# Fitting a nanobody to a LuxR-family helical surface

How do you cover exposed leucines and a tyrosine when charged side chains sit right beside them? The nonpolar groups gain from being buried, while the charges need water or a polar partner. That is the problem a nanobody faces at this largely helical site on a LuxR-family regulatory protein from Fodinibius. Every structure and binding effect described here is a computed prediction, with nothing measured.

Target sequence: MDREQKSSNQPSEKYTQALLKLSSREGEVLKLIIEDKTTSEIANDLHLSVRTIENHRYRICKKLNLRGRGALKRWIENVKSSTS

Starting nanobody: QVQLQESGGGLVQAGGSLRLSCAASGHPLYVYTVGWFRQAPGKEREFVGAIEILGTSTSYADSVKDRFTISRDNAKNTVYLEMNNLKPEDTAVYYCAAAYPLYKGRRDSSAYAYWGQGTQVTVSS

Co-folded model of the target and the binder:
Amino acid sequence: MDREQKSSNQPSEKYTQALLKLSSREGEVLKLIIEDKTTSEIANDLHLSVRTIENHRYRICKKLNLRGRGALKRWIENVKSSTS
Amino acid sequence: QVQLQESGGGLVQAGGSLRLSCAASGHPLYVYTVGWFRQAPGKEREFVGAIEILGTSTSYADSVKDRFTISRDNAKNTVYLEMNNLKPEDTAVYYCAAAYPLYKGRRDSSAYAYWGQGTQVTVSS
Repeated sequence: MDREQKSSNQPSEKYTQALLKLSSREGEVLKLIIEDKTTSEIANDLHLSVRTIENHRYRICKKLNLRGRGALKRWIENVKSSTS
Repeated sequence: QVQLQESGGGLVQAGGSLRLSCAASGHPLYVYTVGWFRQAPGKEREFVGAIEILGTSTSYADSVKDRFTISRDNAKNTVYLEMNNLKPEDTAVYYCAAAYPLYKGRRDSSAYAYWGQGTQVTVSS
């Protein structure tokens, strides 16, 4: 039973701590990824190229010490479930 | 931990304007959703409006829409509530509050982890 954040929609402090490490634009990209936007959708929403969004995703991973394929996705899933 | 202090309350005539400030220490306010709530005597605390993290996305209770505006000044680590065309029914203690991002139900006071002490606004006829 996933009850750590059961009746509360409270996100983990991990997201707040991540935002403190990121630039404003990186934070905005991360927010849109957490909202389940695709890279294409984010590029369109921010009026940037897909390559630019991919570069932002890379920098987010570096600043958050997330290594390997799928690490960011797993981190986001953890933040949304507040399982820590 | 973030600590919040409201200021700017007072007595104002109906039709007048007032700007409240929510100053923060400990953490930057831009990493939280910041909400304004108010409580009139004998009534339950009610949602006034909120501003989301990082940007300027705002939402308001219907009763204050188009009269109240929330803004932020990140350099001063402060969120403002600008209240225009004030009415006697706006009389209340106004509170600012901070919620972690992704918390649902941001119109519900239970969503907010950190609270200021409140500032009184009194609108006379």

Residues are numbered sequentially along each chain, without an antibody numbering scheme. Every swap is in the nanobody, and each mutant is built from and compared with the best design so far.

## Y32G and I53V

Q: What happens when a CDR1 tyrosine and a CDR2 isoleucine both shrink?

A: The mutant ranks lower, with no reliable pose. Beforehand, I53 rests against target Y15 and K31, while Y32 has no lasting contact. Glycine may loosen CDR1, but the two effects cannot be separated.

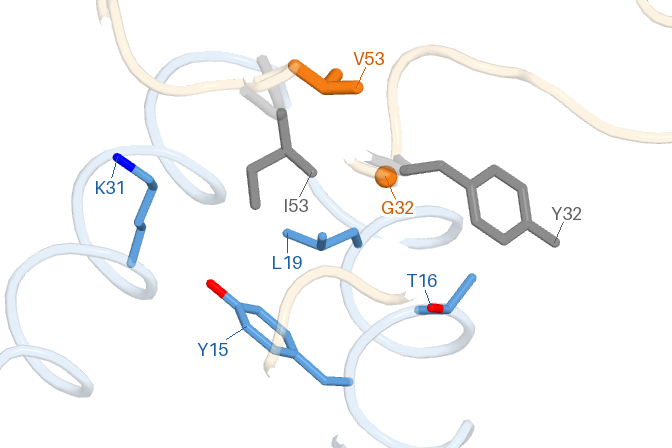
I53V and Y32G overlaid on the earlier pose near target Y15, T16, L19 and K31, with old side chains gray, new ones orange and target residues blue. Dashes in these pictures mark polar contacts in a single prediction; the text goes by what most predictions agree on, which may be fewer bonds.

## I53S and P101I

Q: Can the two residues against target Y15 become serine and isoleucine?

A: This pair scores below the start, and its placement is uncertain. Serine removes nonpolar bulk from CDR2, while losing proline may cost CDR3 a useful backbone constraint.

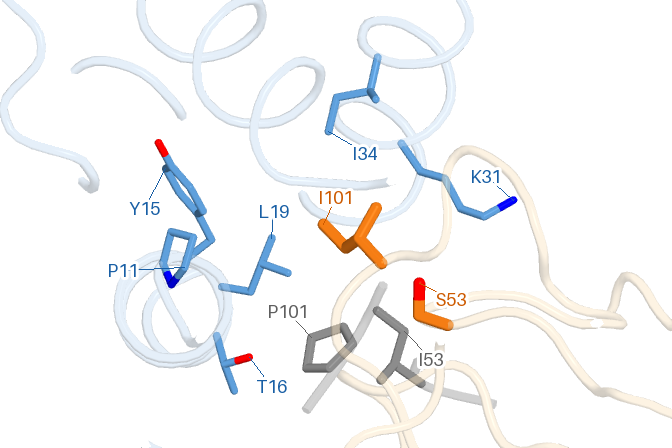
I53S and P101I near target Y15, T16, L19 and K31.

## Y32F and K104L

Q: What about making CDR1 position 32 and CDR3 position 104 greasier?

A: The design ranks lower and finds no convincing pose. Neither original residue touches the target consistently, so the contacts offer no explanation.

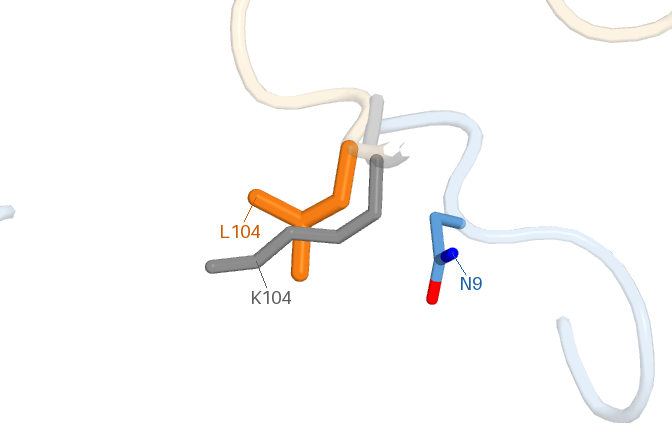
K104L overlaid on the earlier pose near target N9.

## I53S and Y103R

Q: How does serine at 53 fare alongside arginine in CDR3?

A: The mutant ranks higher, and both swaps carry forward. Position 53 trades its nonpolar contacts for a backbone hydrogen bond to target K31, while R103 gives up the tyrosine's contact with target N9. Binder Y30 also reaches target S23, and P101 meets target T16. Since serine is tolerated here, P101I becomes the likelier culprit in the earlier pairing.

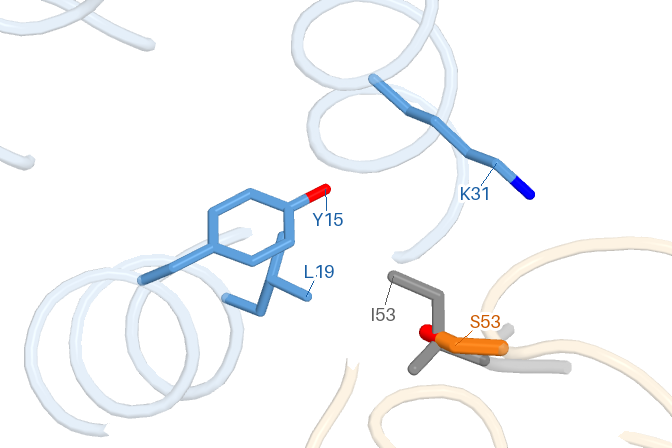
I53S near target Y15, L19 and K31.

## L54V

Q: Does shortening this CDR2 leucine matter?

A: The mutant ranks about level and is not kept. Valine stays against target G27 and K31, exchanging L19 for E28. Either aliphatic side chain seems to fit over the opening that the glycine leaves on the helix.

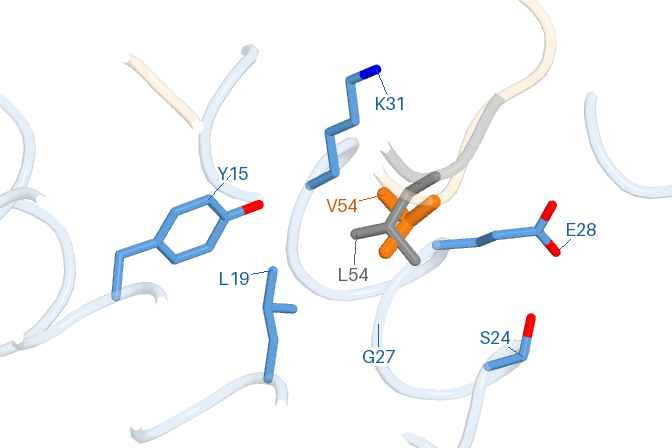
L54V near target L19, G27, E28 and K31.

## E52D, L102F and K104T

Q: What comes of a shorter CDR2 acid, plus a ring and a threonine in CDR3?

A: The result scores far below the best design so far, without a dependable pose. L102 normally nestles against target Y15 and T83, where phenylalanine may be too bulky. E52 and K104 only graze the target, though their swaps could also contribute.

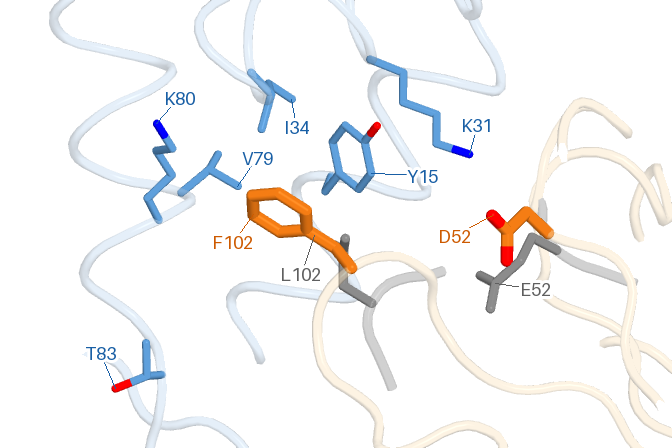
L102F and E52D near target Y15, K31, V79 and T83.

## V31I, S53A, Y100N and L102V

Q: How do four swaps spread across all three loops fare?

A: Together they rank lower. I31 still covers target L19 and L20, and A53 keeps the K31 bond, which uses only its backbone. N100 hydrogen-bonds to target T16, where tyrosine merely rested, and V102 adds target S12 to leucine's contacts. However, binder Y30 loses its bond to the target L22 backbone and its contact with S23, which may outweigh those gains.

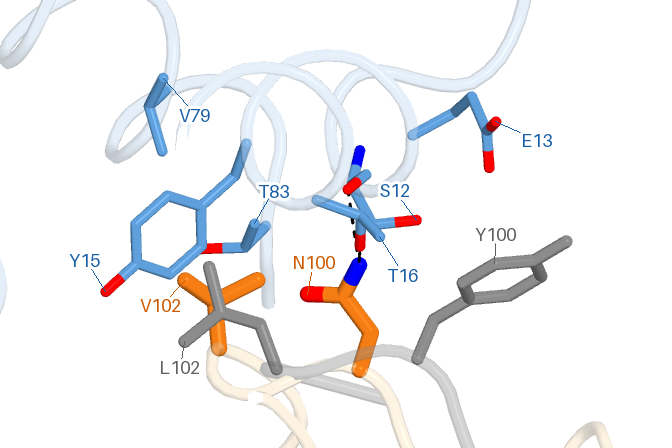
L102V and Y100N near target S12, Y15, T16 and T83.

## Y30R, Y32I, S53R and K104Y

Q: What if CDR1 and CDR2 each gain an arginine, alongside swaps at 32 and 104?

A: The ranking falls far lower, and no pose is trustworthy. The mutant removes Y30, which lies against target S23 and S24 and bonds to the backbone of L22 and S24. It also puts a positive charge near target K31. Either could hurt, and the changes to the lightly engaged Y32 and K104 remain untested alone.

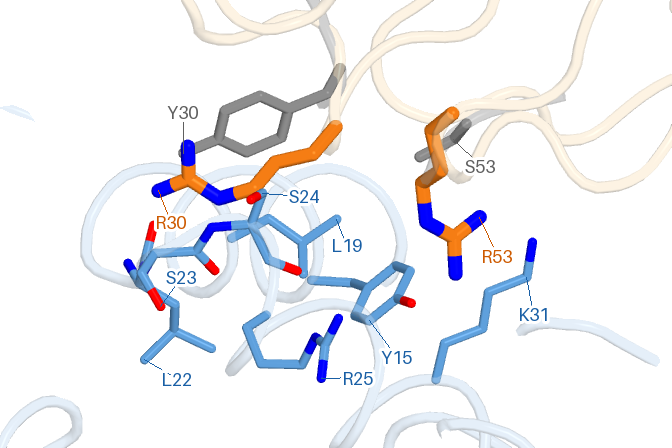
Y30R and S53R overlaid on the earlier pose near target L22, S23, S24 and K31.

## P28L, V31I, L102Q and K104S

Q: How does a greasier CDR1 combine with a more polar CDR3?

A: It scores far below the best design so far and has no settled placement. Glutamine may suit target Y15 and T83 less well than leucine does. The other swaps alter V31, on target L19 and L20, and the marginal contacts P28 and K104, so the cause stays open.

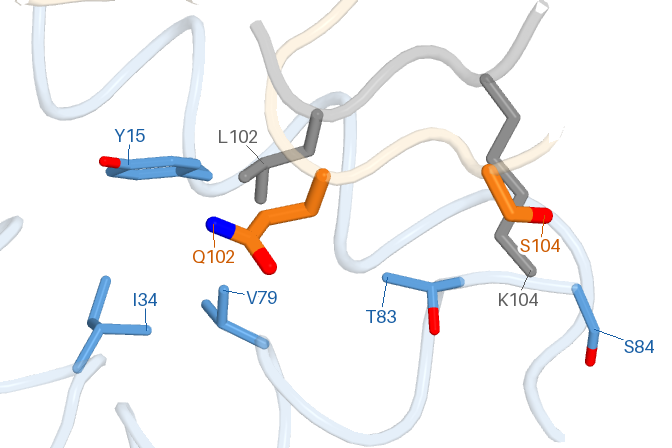
L102Q and K104S near target Y15, T83 and S84.

## L54V, S57D, Y100K and D108R

Q: What happens when valine returns at 54 with three changes of charge?

A: This mutant ranks higher, and all four swaps are kept. In CDR2, position 57 goes from no lasting contact to a salt bridge with target K31. In CDR3, K100 pairs with target E13 in place of tyrosine's contact with T16. R108 stays clear of the target, and the S53 backbone bond disappears. With L54V neutral on its own earlier, charge pairing is the likely benefit.

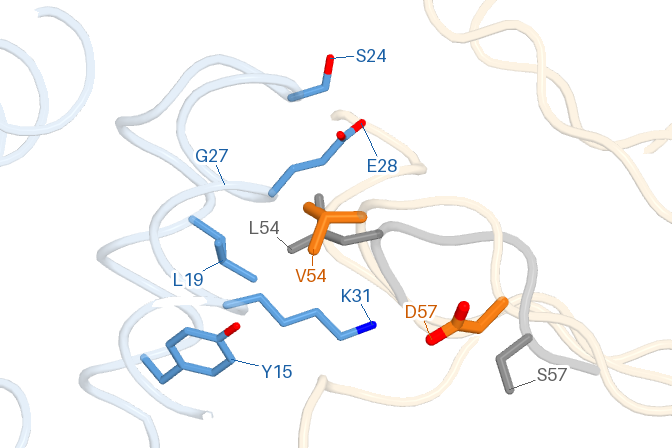
L54V and S57D near target G27, E28 and K31.

## V31I and V54L

Q: What does one more carbon on each of two valines do?

A: The design ranks lower. I31 touches the same target leucines, and L54 regains target L19 at the expense of E28. The S53 bond returns, but D57 loses its salt bridge to target K31, plausibly the greater cost.

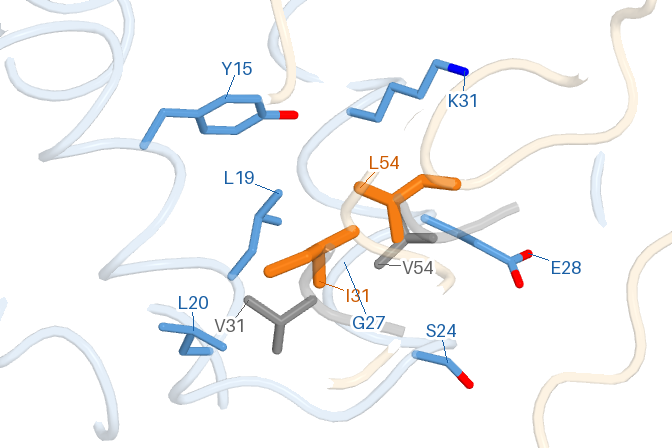
V54L and V31I near target L19, L20, G27 and K31.

## V54H and K104H

Q: How does histidine do in CDR2 and CDR3?

A: The pair ranks far lower, leaving the pose uncertain. A polar ring may fit poorly where V54 meets target G27, E28 and K31. K104 has no steady contact to lose, but its swap cannot be cleared.

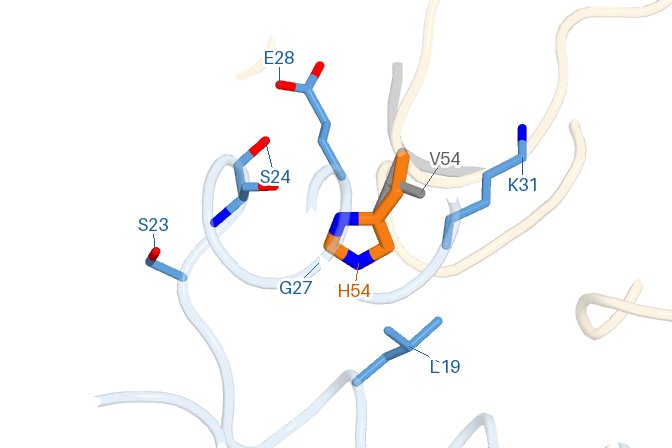
V54H near target G27, E28 and K31.

## L29A

Q: What about trimming a CDR1 leucine with no regular target contact?

A: This single swap scores above the best design so far and is kept. Alanine also stays off the target, yet S53 recovers its backbone bond to target K31. The effect is presumably indirect, perhaps through how the loops settle.

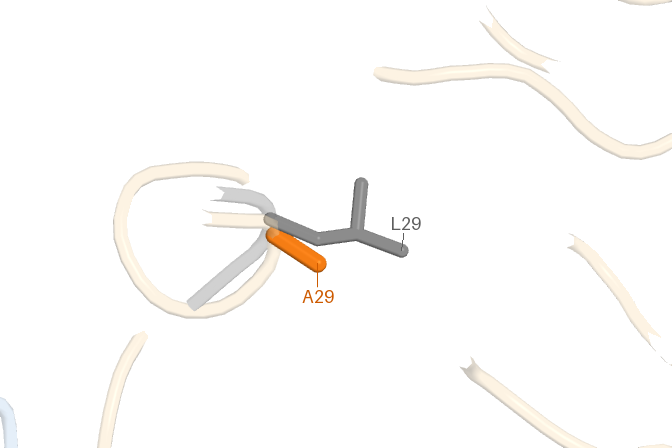
L29A, with no target residue close enough to draw.

## V31Y, S53G, G55R and D57N

Q: What follows from a ring at 31 and three swaps in CDR2?

A: The mutant ranks far lower and lacks a credible pose. D57N removes the charge paired with target K31, and tyrosine may crowd target L19 and L20. Moving glycine from 55 to 53 could also reshape CDR2, so no single swap can be blamed.

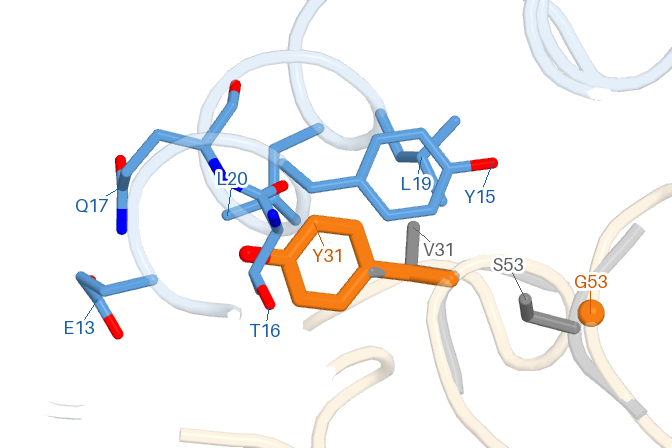
V31Y and S53G overlaid on the earlier pose near target Y15, L19 and L20.

## Y30F and P101Y

Q: What if CDR1 loses a hydroxyl while CDR3 gains a tyrosine?

A: The combination scores far below the best design so far. F30 still lies against target S23 and S24, but without the bond to the L22 backbone. Y101 touches only target Y15, whereas proline also reaches T16 and L19 and makes a backbone bond to S12. Both losses probably matter.

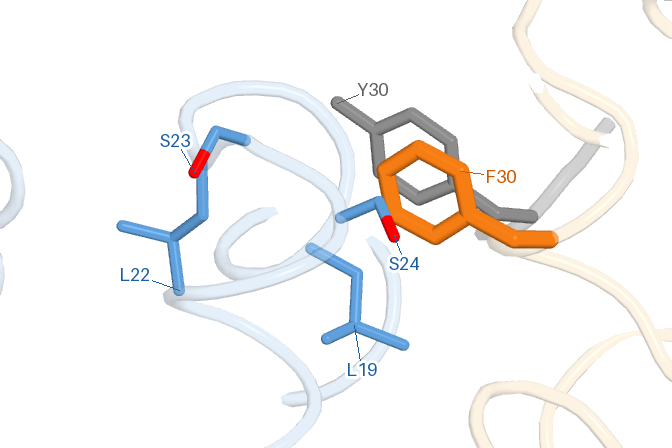
Y30F near target L22, S23 and S24.

## G55R and L102H

Q: How do arginine in CDR2 and histidine in CDR3 fare together?

A: They rank far lower. Where glycine only brushes target E28, R55 lies against K31 and forms a salt bridge with target D45. But H102 leaves target Y15 and T83 for S12, binder D57 loses K31, and framework N74 loses its hydrogen bond to target S24. The new ion pair apparently cannot make up for that.

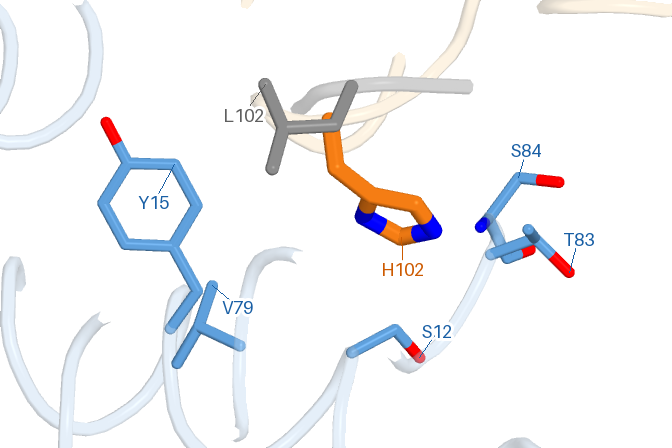
L102H near target S12, Y15 and T83.

## T33D, T56D and A99R

Q: What does adding one charge to each loop do?

A: The mutant ranks higher, and all three swaps stay. None of these positions holds a target contact before or after. Elsewhere, binder E52 gains a salt bridge and V54 a backbone bond to target K31, while K100 reaches target T16 and P101 lets go of T16 and L19. The charges may act by repositioning the loops, though none is tested alone.

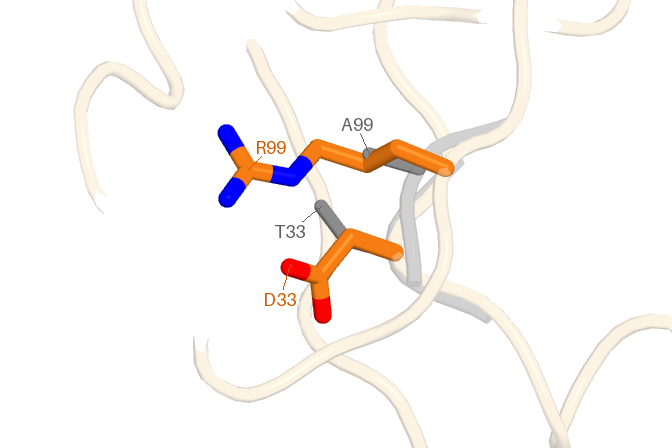
T33D and A99R, with no target residue close enough to draw.

## What this target wants

That last mutant is the overall best. It ranks far higher than the start, with a confidently predicted interface.

Final nanobody: QVQLQESGGGLVQAGGSLRLSCAASGHPAYVYDVGWFRQAPGKEREFVGAIESVGDDTSYADSVKDRFTISRDNAKNTVYLEMNNLKPEDTAVYYCAARKPLRKGRRRSSAYAYWGQGTQVTVSS

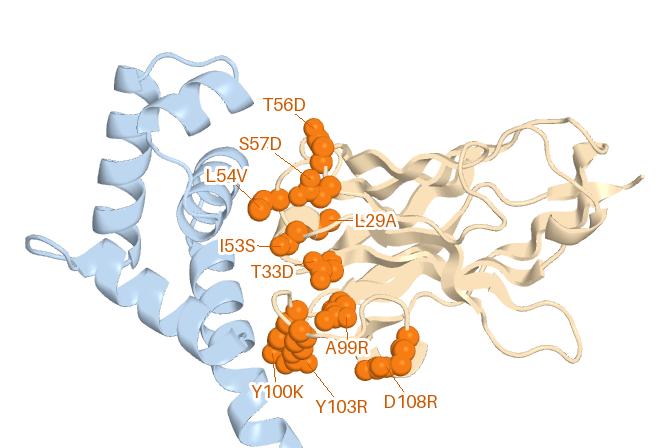
The final complex, with the target pale blue, the binder pale orange and side chains that differ from the start as orange spheres.

The predictions favor compact nonpolar side chains over the target's greasy patch: binder V31 on L19 and L20, V54 over G27, and P101 and L102 against Y15. At the edge, they favor tyrosine at 30, which can both cover target S23 and S24 and bond to the L22 backbone.

Around that patch, they favor complementary charges. Binder E52 and D57 pair with target K31, which also bonds to the backbone of S53 and V54, although D57 sits close to the like-charged target E35. Binder K100 pairs with target E13, and R103 ends up hydrogen-bonded to target N9 and S12.

The predictions argue against rings at 31, 54, 101 or 102, arginine at 55, and losing Y30 or the D57 salt bridge, with the caution that all of these appear only in combined swaps. They also reward attention to residues off the interface, as alanine at 29 shows.